Designing a minibinder against an ArsR family regulator

The target is an ArsR family transcriptional regulator from Pseudomonadota.

Target sequence: MSPSTPPTIDPDSILKALAHPVRREMLNWLKDPAHHFADQQHPLDFGVCAGMFERCGLSQSTVSTHLAVLQRAGLVKTRRVGQWVFFRRDEDVIAAFLAQLGRDI

Starting binder sequence: NKERKEYEKLAEELMSSDREEDRETGKYIKEVVKSGNPKKYLPALKQLEKKMGSFLSKKMLKKFRDFIKKLEQ

Structure prediction before any mutation:
Amino acid sequence: MSPSTPPTIDPDSILKALAHPVRREMLNWLKDPAHHFADQQHPLDFGVCAGMFERCGLSQSTVSTHLAVLQRAGLVKTRRVGQWVFFRRDEDVIAAFLAQLGRDI
Amino acid sequence: NKERKEYEKLAEELMSSDREEDRETGKYIKEVVKSGNPKKYLPALKQLEKKMGSFLSKKMLKKFRDFIKKLEQ
């Protein structure tokens, strides 16, 4: 069952977050964590730990900055289990943004 | 079937707890069991046991430790 209502979004914040190619690539990798992060030592249903992005050539500080921008825009969400934080796409937000963009342009 | 159901029951028992740490531990176990290969996550489960051991009730801690022991076998 889908959520009952679409989320409220900030389209300008989302557009700014998507302006960086690395952040778009991170979102794309999160579409298929089983393909891109198969070696993660936690269940992928929680999402992907920030450290997994470092193996793609990104430093820890660069990864942290990009994930923070995506999270502030609402494009990713986090889940904390024990000492670990997992990142996932917020598909409801992404869908709402794409629908609004399609109406506006 | 038999061990999977036992582990699922442990996860559900923890998830119904009034303590947040118990609920988070239960969520982790649930996903580990759902994966079908719980031994893969044994190092993470041991880290979780170490971190959460002071927050779990005595009863739940024993059940969690027994779960880890069975996976080590």
């Amino acid at each position: 069952m889908s959520p009952s209502t679409p989320p409220t979004i900030d389209p300008d914040s989302i557009l700014k977050a998507l302006a960086h190619p690395v952040r778009r690539e991170m979102l794309n990798w999160l579409k298929d964590p089983a393909h891109h992060f198969a070696d993660q030592q936690h269940p992928l249903d929680f999402g992907v730990c920030a450290g997994m992005f470092e193996r793609c050539g990104l430093s820890q500080s660069t990864v942290s900055t990009h994930l923070a921008v995506l999270q502030r825009a609402g494009l990713v969400k986090t889940r904390r289990v024990g000492q670990w934080v997992f990142f996932r796409r917020d598909e409801d937000v992404i869908a709402a943004f794409l629908a609004q963009l399609g109406r506006d342009i | 079937n038999k061990e999977r159901k036992e582990y699922e029951k442990l996860a559900e028992e923890l998830m119904s707890s009034d303590r947040e740490e118990d609920r988070e531990t239960g969520k982790y176990i649930k996903e580990v069991v759902k994966s079908g290969n719980p031994k893969k996550y044994l190092p993470a489960l041991k880290q979780l046991e170490k971190k959460m051991g002071s927050f779990l009730s005595k009863k739940m801690l024993k059940k969690f430790r027994d779960f880890i022991k069975k996976l080590e076998q």

Every structure here, and every verdict on binding, is computed rather than measured.

Does Y to M at position 41 of the binder help or harm its binding? It harms predicted binding. In the starting design, our first incumbent, this tyrosine in helix 3 lies against the target's loop residues Q41, H42 and P43. With methionine, the binder cannot be placed reliably. A flexible chain probably covers that loop less well than a flat ring.

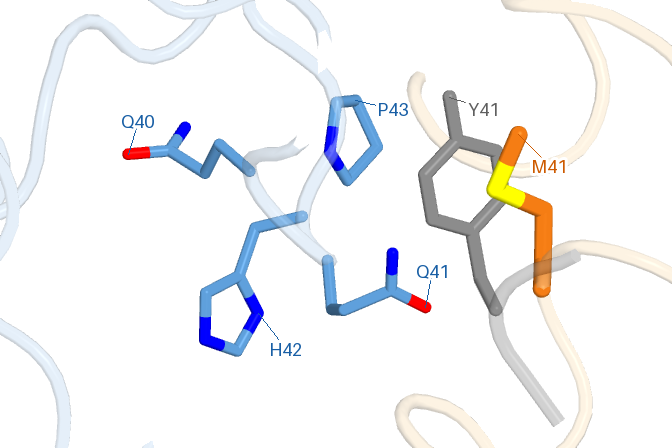
Y to M at position 41 near target Q41, H42 and P43, with the old side chain gray, the new one orange and target residues blue. These views use one predicted model apiece and draw its polar contacts as dashes; the text counts only contacts that most of the models share.

True or false: Y to F at position 28 would cost the binder some binding? True, predicted binding is lost. This helix 2 tyrosine hydrogen bonds to target H42 and nestles against target P43, F46, V81 and W84. Phenylalanine lacks only the hydroxyl, yet gives no dependable complex, which suggests that the hydrogen bond matters.

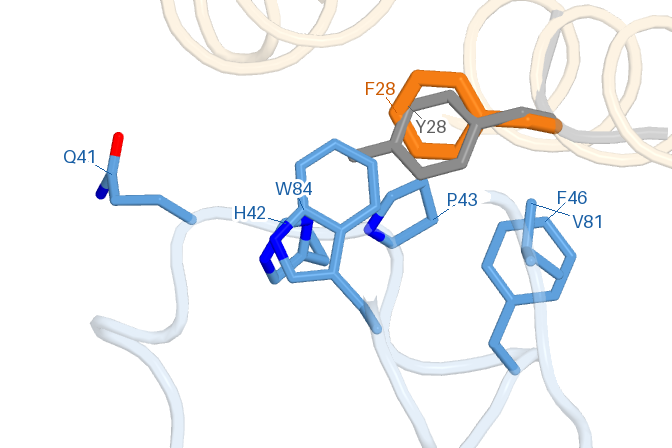
Y to F at position 28, with target H42, P43, F46, V81 and W84.

What happens to predicted affinity with Q to D at position 47? It falls. The glutamine, in helix 3, rests on target W84, and with aspartate the binding mode becomes uncertain. Shorter and charged, aspartate is plausibly a poor cover for a tryptophan ring.

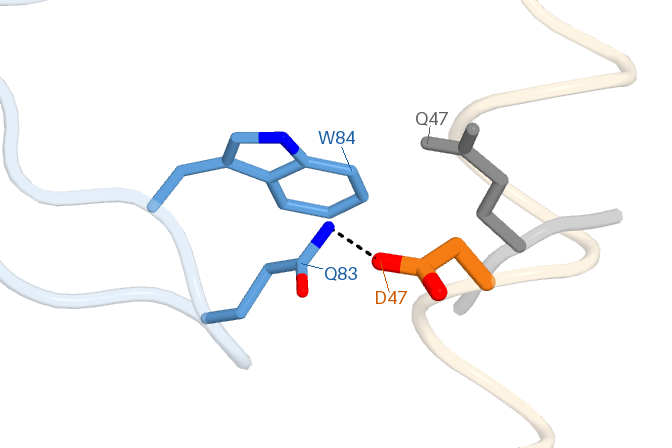
Q to D at position 47, beside target Q83 and W84.

Is binding better after Y to N at position 41, or not? It is predicted to be worse. The ring that met target Q41, H42 and P43 is gone, and no clear arrangement emerges. Asparagine can form hydrogen bonds, but like methionine it lacks the broad face this loop seems to prefer.

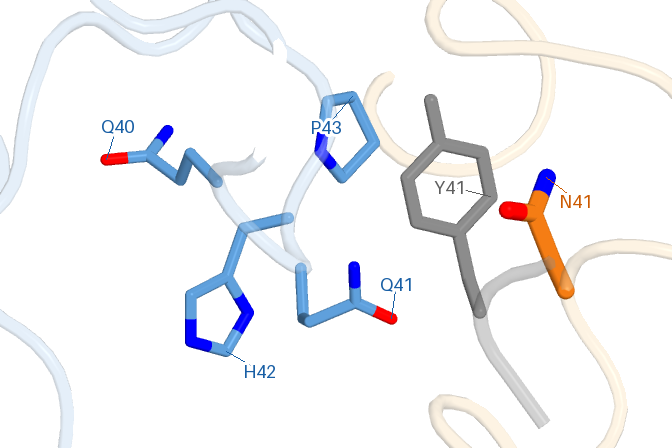
Y to N at position 41, beside target Q40 through P43.

Could you tell me whether Y to E at position 28 improves affinity? No, computed affinity drops. The model cannot settle where this variant sits. Glutamate would bring a charge among target P43, F46 and V81, where shedding water is likely costly, and it offers no ring to pack with.

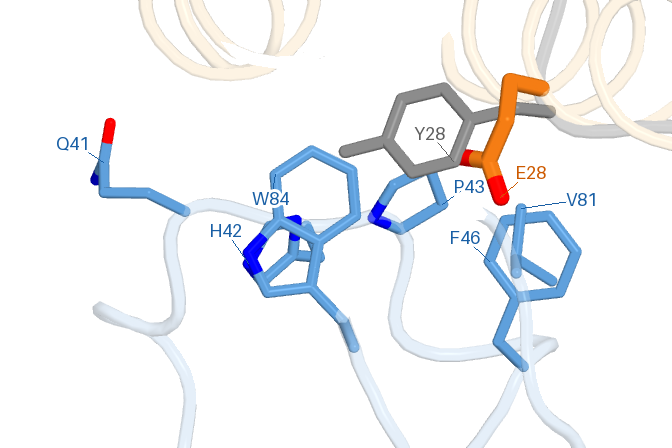
Y to E at position 28, among target H42, P43, F46 and V81.

Tell me plainly, does Y to L at position 28 help or harm? It harms modelled binding, and the docking is again unreliable. Leucine is nonpolar, like much of the surface around the tyrosine, but it is not flat and cannot hydrogen bond to target H42. Hydrophobicity alone appears insufficient.

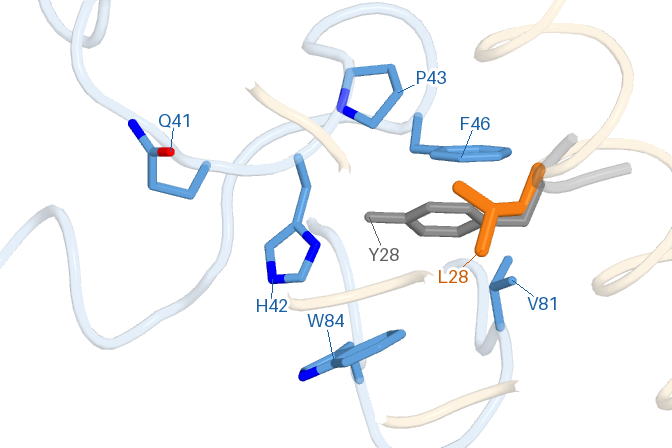
Y to L at position 28, with target H42, P43, F46 and W84.

True or false: L to G at position 48 would weaken binding? True, in the prediction. This leucine presses on target W84, and the glycine variant finds no definite seat. Glycine removes the side chain and may also loosen helix 3, so either effect could be responsible.

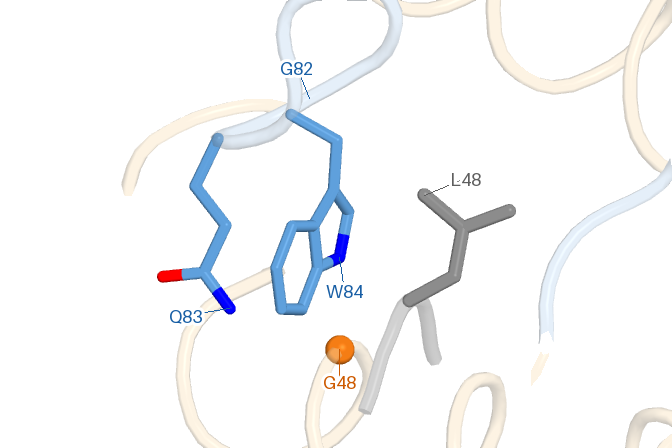
L to G at position 48, near target G82, Q83 and W84.

How does predicted affinity respond to V to I at position 32 together with A to Q at position 44? It falls. The valine in helix 2 grazes target P43, while the alanine in helix 3 sits against target W84. With both enlarged, the complex is poorly defined. Crowding is a reasonable guess, though neither change can be singled out.

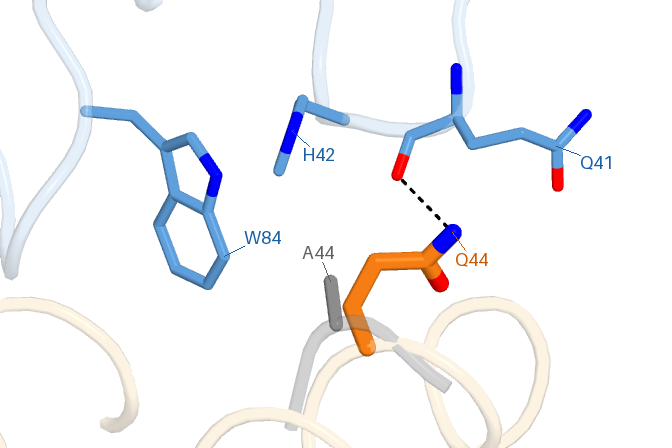
A to Q at position 44, with target Q41, H42 and W84.

Is binding better after K to D at position 51, or not? Yes, predicted binding is far better, and this variant becomes the incumbent. The lysine in helix 3 only brushed target Q83. Aspartate packs against that residue and hydrogen bonds to its backbone, as a short carboxylate is well suited to do at an exposed loop. Elsewhere, binder L48 gains contact with target V81, and binder K27 is no longer close to the like charge of target R79, although binder K40 loses a hydrogen bond to the backbone of target A38. The binder seems to settle differently as a whole.

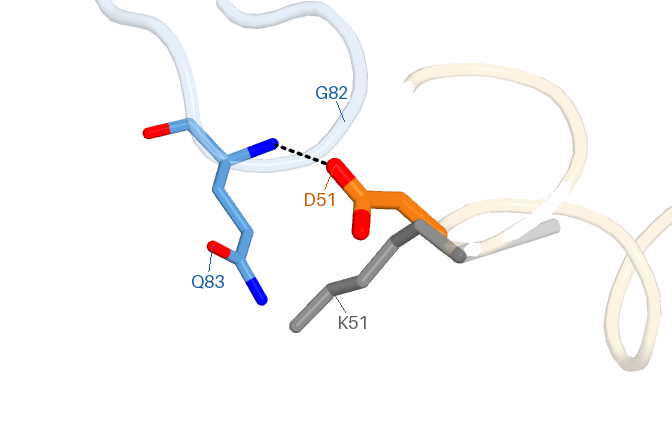
K to D at position 51, beside target G82 and Q83.

Would you tell me whether E to Y at position 24, with A to L at position 44, improves affinity? No, expected affinity drops sharply. The glutamate in helix 2 lightly touches target F46, R79, R80 and V81, and the alanine lies near target W84. The bulkier pair yields no trustworthy placement. Space may be short at position 44, but this trial does not isolate it.

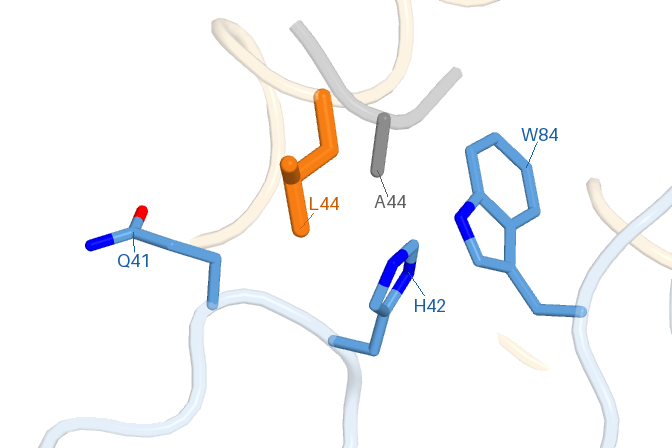
A to L at position 44, with target Q41, H42 and W84.

Does K to E at position 27 help or harm? It helps predicted binding, and the change joins D51 in the incumbent. The lysine in helix 2 merely skimmed target F46, whereas glutamate forms a salt bridge with target R79. Binder E24, a turn away, now packs against that arginine and pairs with its charge too. Matching the target's positive charge is the likely benefit.

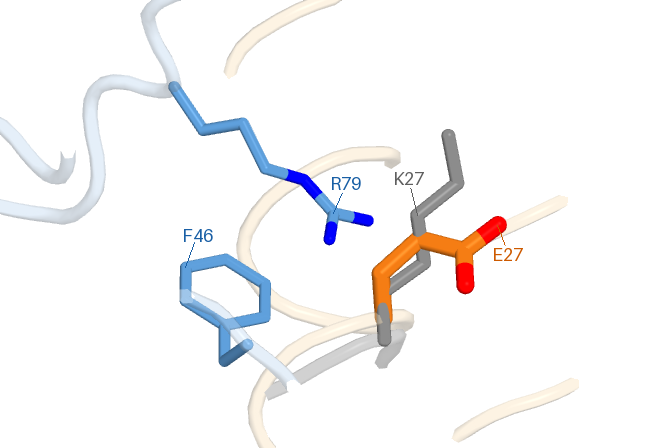
K to E at position 27, with target F46 and R79.

True or false: E to I at position 24, with E to K at position 27, would cost binding? True, much predicted binding is lost. Both salt bridges to target R79 disappear, and binder D51 stops packing on target Q83. The isoleucine does reach target V81, and the lysine lies on target P43 and F46 while pairing with target D45. These new contacts apparently cannot repay what is given up.

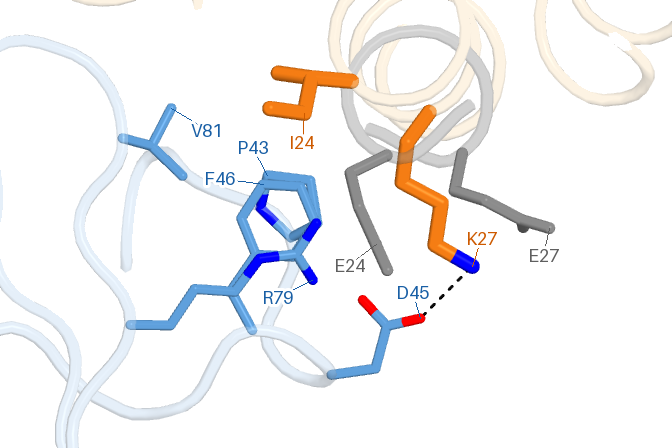
E to I at position 24 and E to K at position 27, with target P43, D45, F46, R79 and V81.

What does Y to F at position 28 do to the predicted affinity of the present incumbent? It falls steeply. Here the tyrosine hydrogen bonds to target H42 and packs against it and target P43, F46, V81 and F86. Without the hydroxyl, the binder's position is again in doubt, so the gains elsewhere do not seem to make it dispensable.

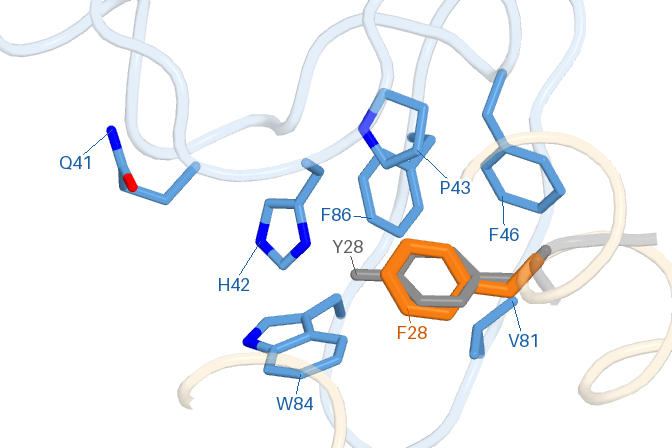
Y to F at position 28, among target H42, P43, F46, V81 and F86.

Is binding better after Q to V at position 47, or not? It is computed to be far worse. Valine still touches target W84, as glutamine did, but binder D51 loses its packing on target Q83. The contacts hardly explain so large a loss. Perhaps valine, which branches near the backbone and suits helices poorly, disturbs helix 3.

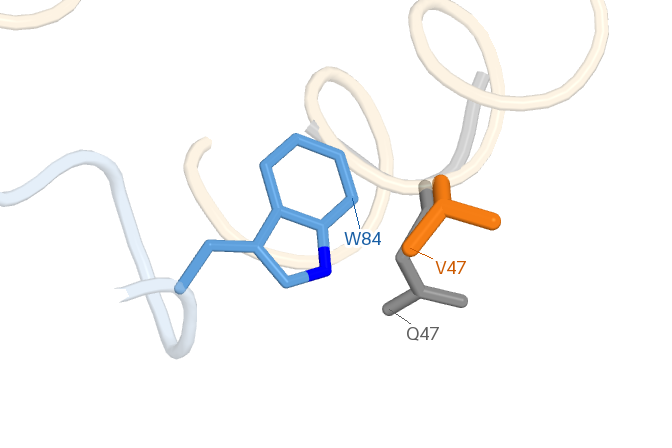
Q to V at position 47, beside target W84.

May I ask whether Y to F at position 28, with Y to I at position 41, improves affinity? No, modelled affinity drops a long way, and no convincing complex forms. The pair removes both the hydroxyl that bonds to target H42 and the ring lying along target Q41 to P43. The first change was very damaging alone, so isoleucine's share is unknown.

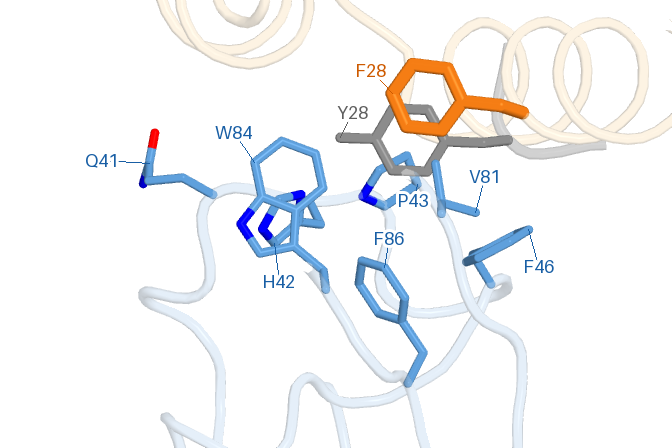
Y to F at position 28, with target Q41, H42, P43 and F46.

Tell me plainly, does D to L at position 51 help or harm? It greatly harms predicted binding. Aspartate fits against target G82 and Q83 and hydrogen bonds to the latter's backbone. Leucine, whose side chain cannot make that bond, scarcely meets Q83. Since lysine also did worse here, a short hydrogen bond acceptor appears to suit this loop.

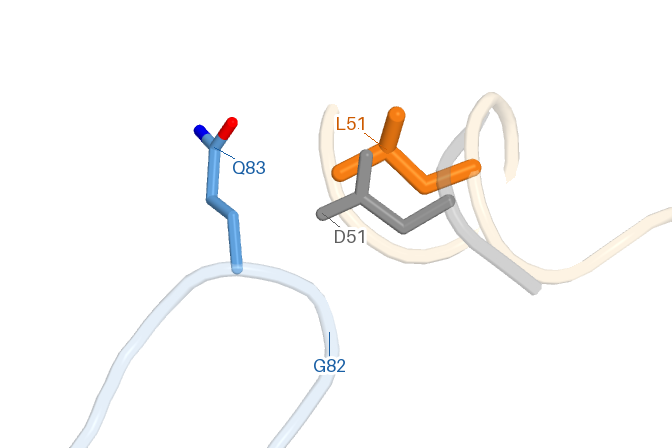
D to L at position 51, beside target G82 and Q83.

True or false: E to F at position 31, with A to W at position 44, would cost binding? True, and the predicted loss is large. The helix 2 glutamate packs on target P43 and F46 despite the like charge of target D45 nearby, and the alanine just grazes target Q41, H42 and W84. The aromatic pair leaves the docking unresolved. Added bulk may outweigh any relief from repulsion, though we cannot say at which position.

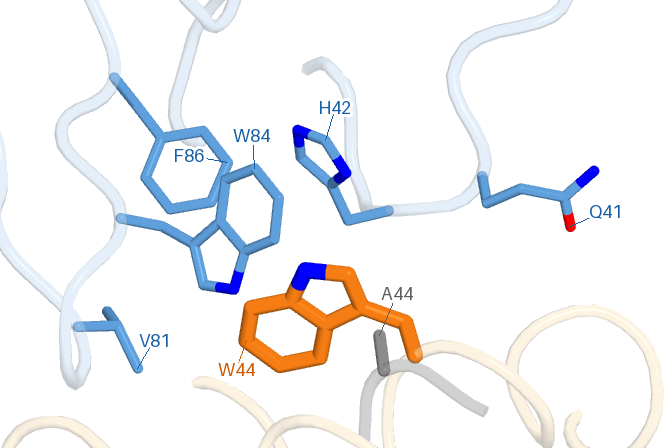
A to W at position 44, with target Q41, H42, V81, W84 and F86.

How does predicted affinity move with T to L at position 25 and F to K at position 55? It rises, and both changes enter the incumbent. Leucine in helix 2 only brushes target V81, as threonine did, and neither residue at position 55 in helix 3 keeps contact with the target. Binder E24 trades its packing and salt bridge with target R79 for packing on target R80, and binder Y28 leaves target F86. These contacts do not explain the gain. Leucine may steady its helix, or lysine may suit solvent better, but neither is tested alone.

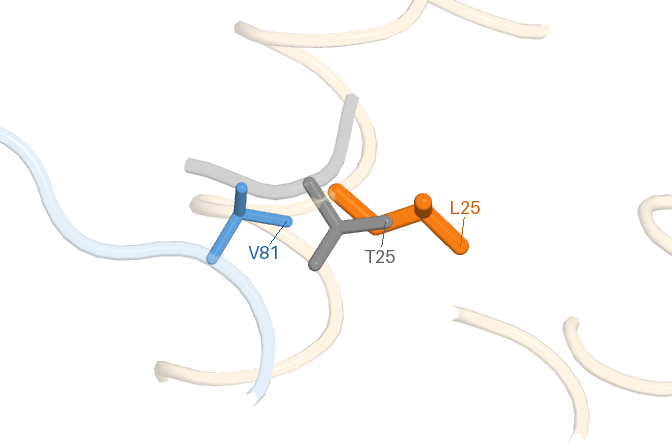
T to L at position 25, beside target V81.

Is binding better after Y to L at position 28 in this incumbent, or not? It is predicted to be far worse. Leucine gives up the hydrogen bond to target H42 and the ring that meets target P43, F46 and V81, and no reliable fit remains. As before, the site seems to need ring and hydroxyl together.

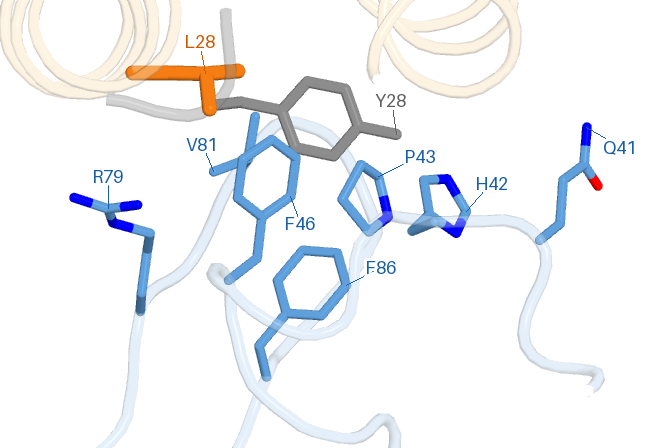
Y to L at position 28, among target H42, P43, F46 and V81.

The best design overall, predicted to bind far better than the start, carries T to L at position 25, K to E at position 27, K to D at position 51 and F to K at position 55.

Its sequence: NKERKEYEKLAEELMSSDREEDRELGEYIKEVVKSGNPKKYLPALKQLEKDMGSKLSKKMLKKFRDFIKKLEQ

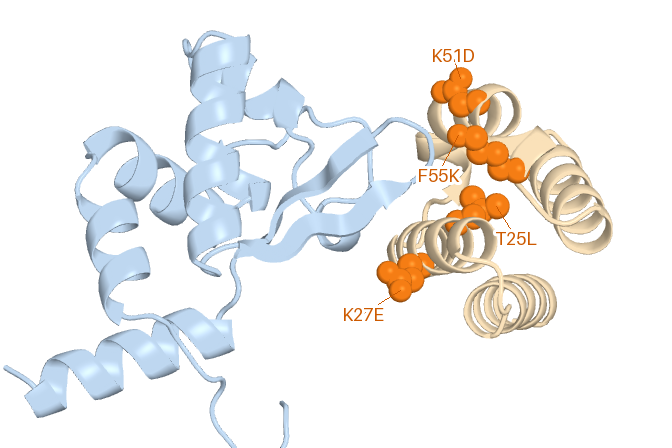
The final complex, with the target pale blue, the binder pale orange and side chains that differ from the start as orange spheres.

So what does this target want from a binder? The predictions favor tyrosine at position 28, bonding to target H42 and packing on target P43, F46 and V81, and another tyrosine at position 41 along the target's Q41 to P43 loop. Around target W84 they favor binder Q47 and L48, and probably a small residue at position 44, although larger ones were tried only alongside other changes. Binder E31, V32 and M52 add packing whose separate worth is untested.

They also favor glutamate at position 27, facing target R79, and aspartate at position 51, near the backbone of target Q83, though that contact is not prominent in the final model. Leucine 25 and lysine 55 in the binder are favored as a pair. They disfavor replacing either interface tyrosine, even with phenylalanine at position 28, shortening the side chains at positions 47 and 48, and placing lysine at position 27 or lysine or leucine at position 51.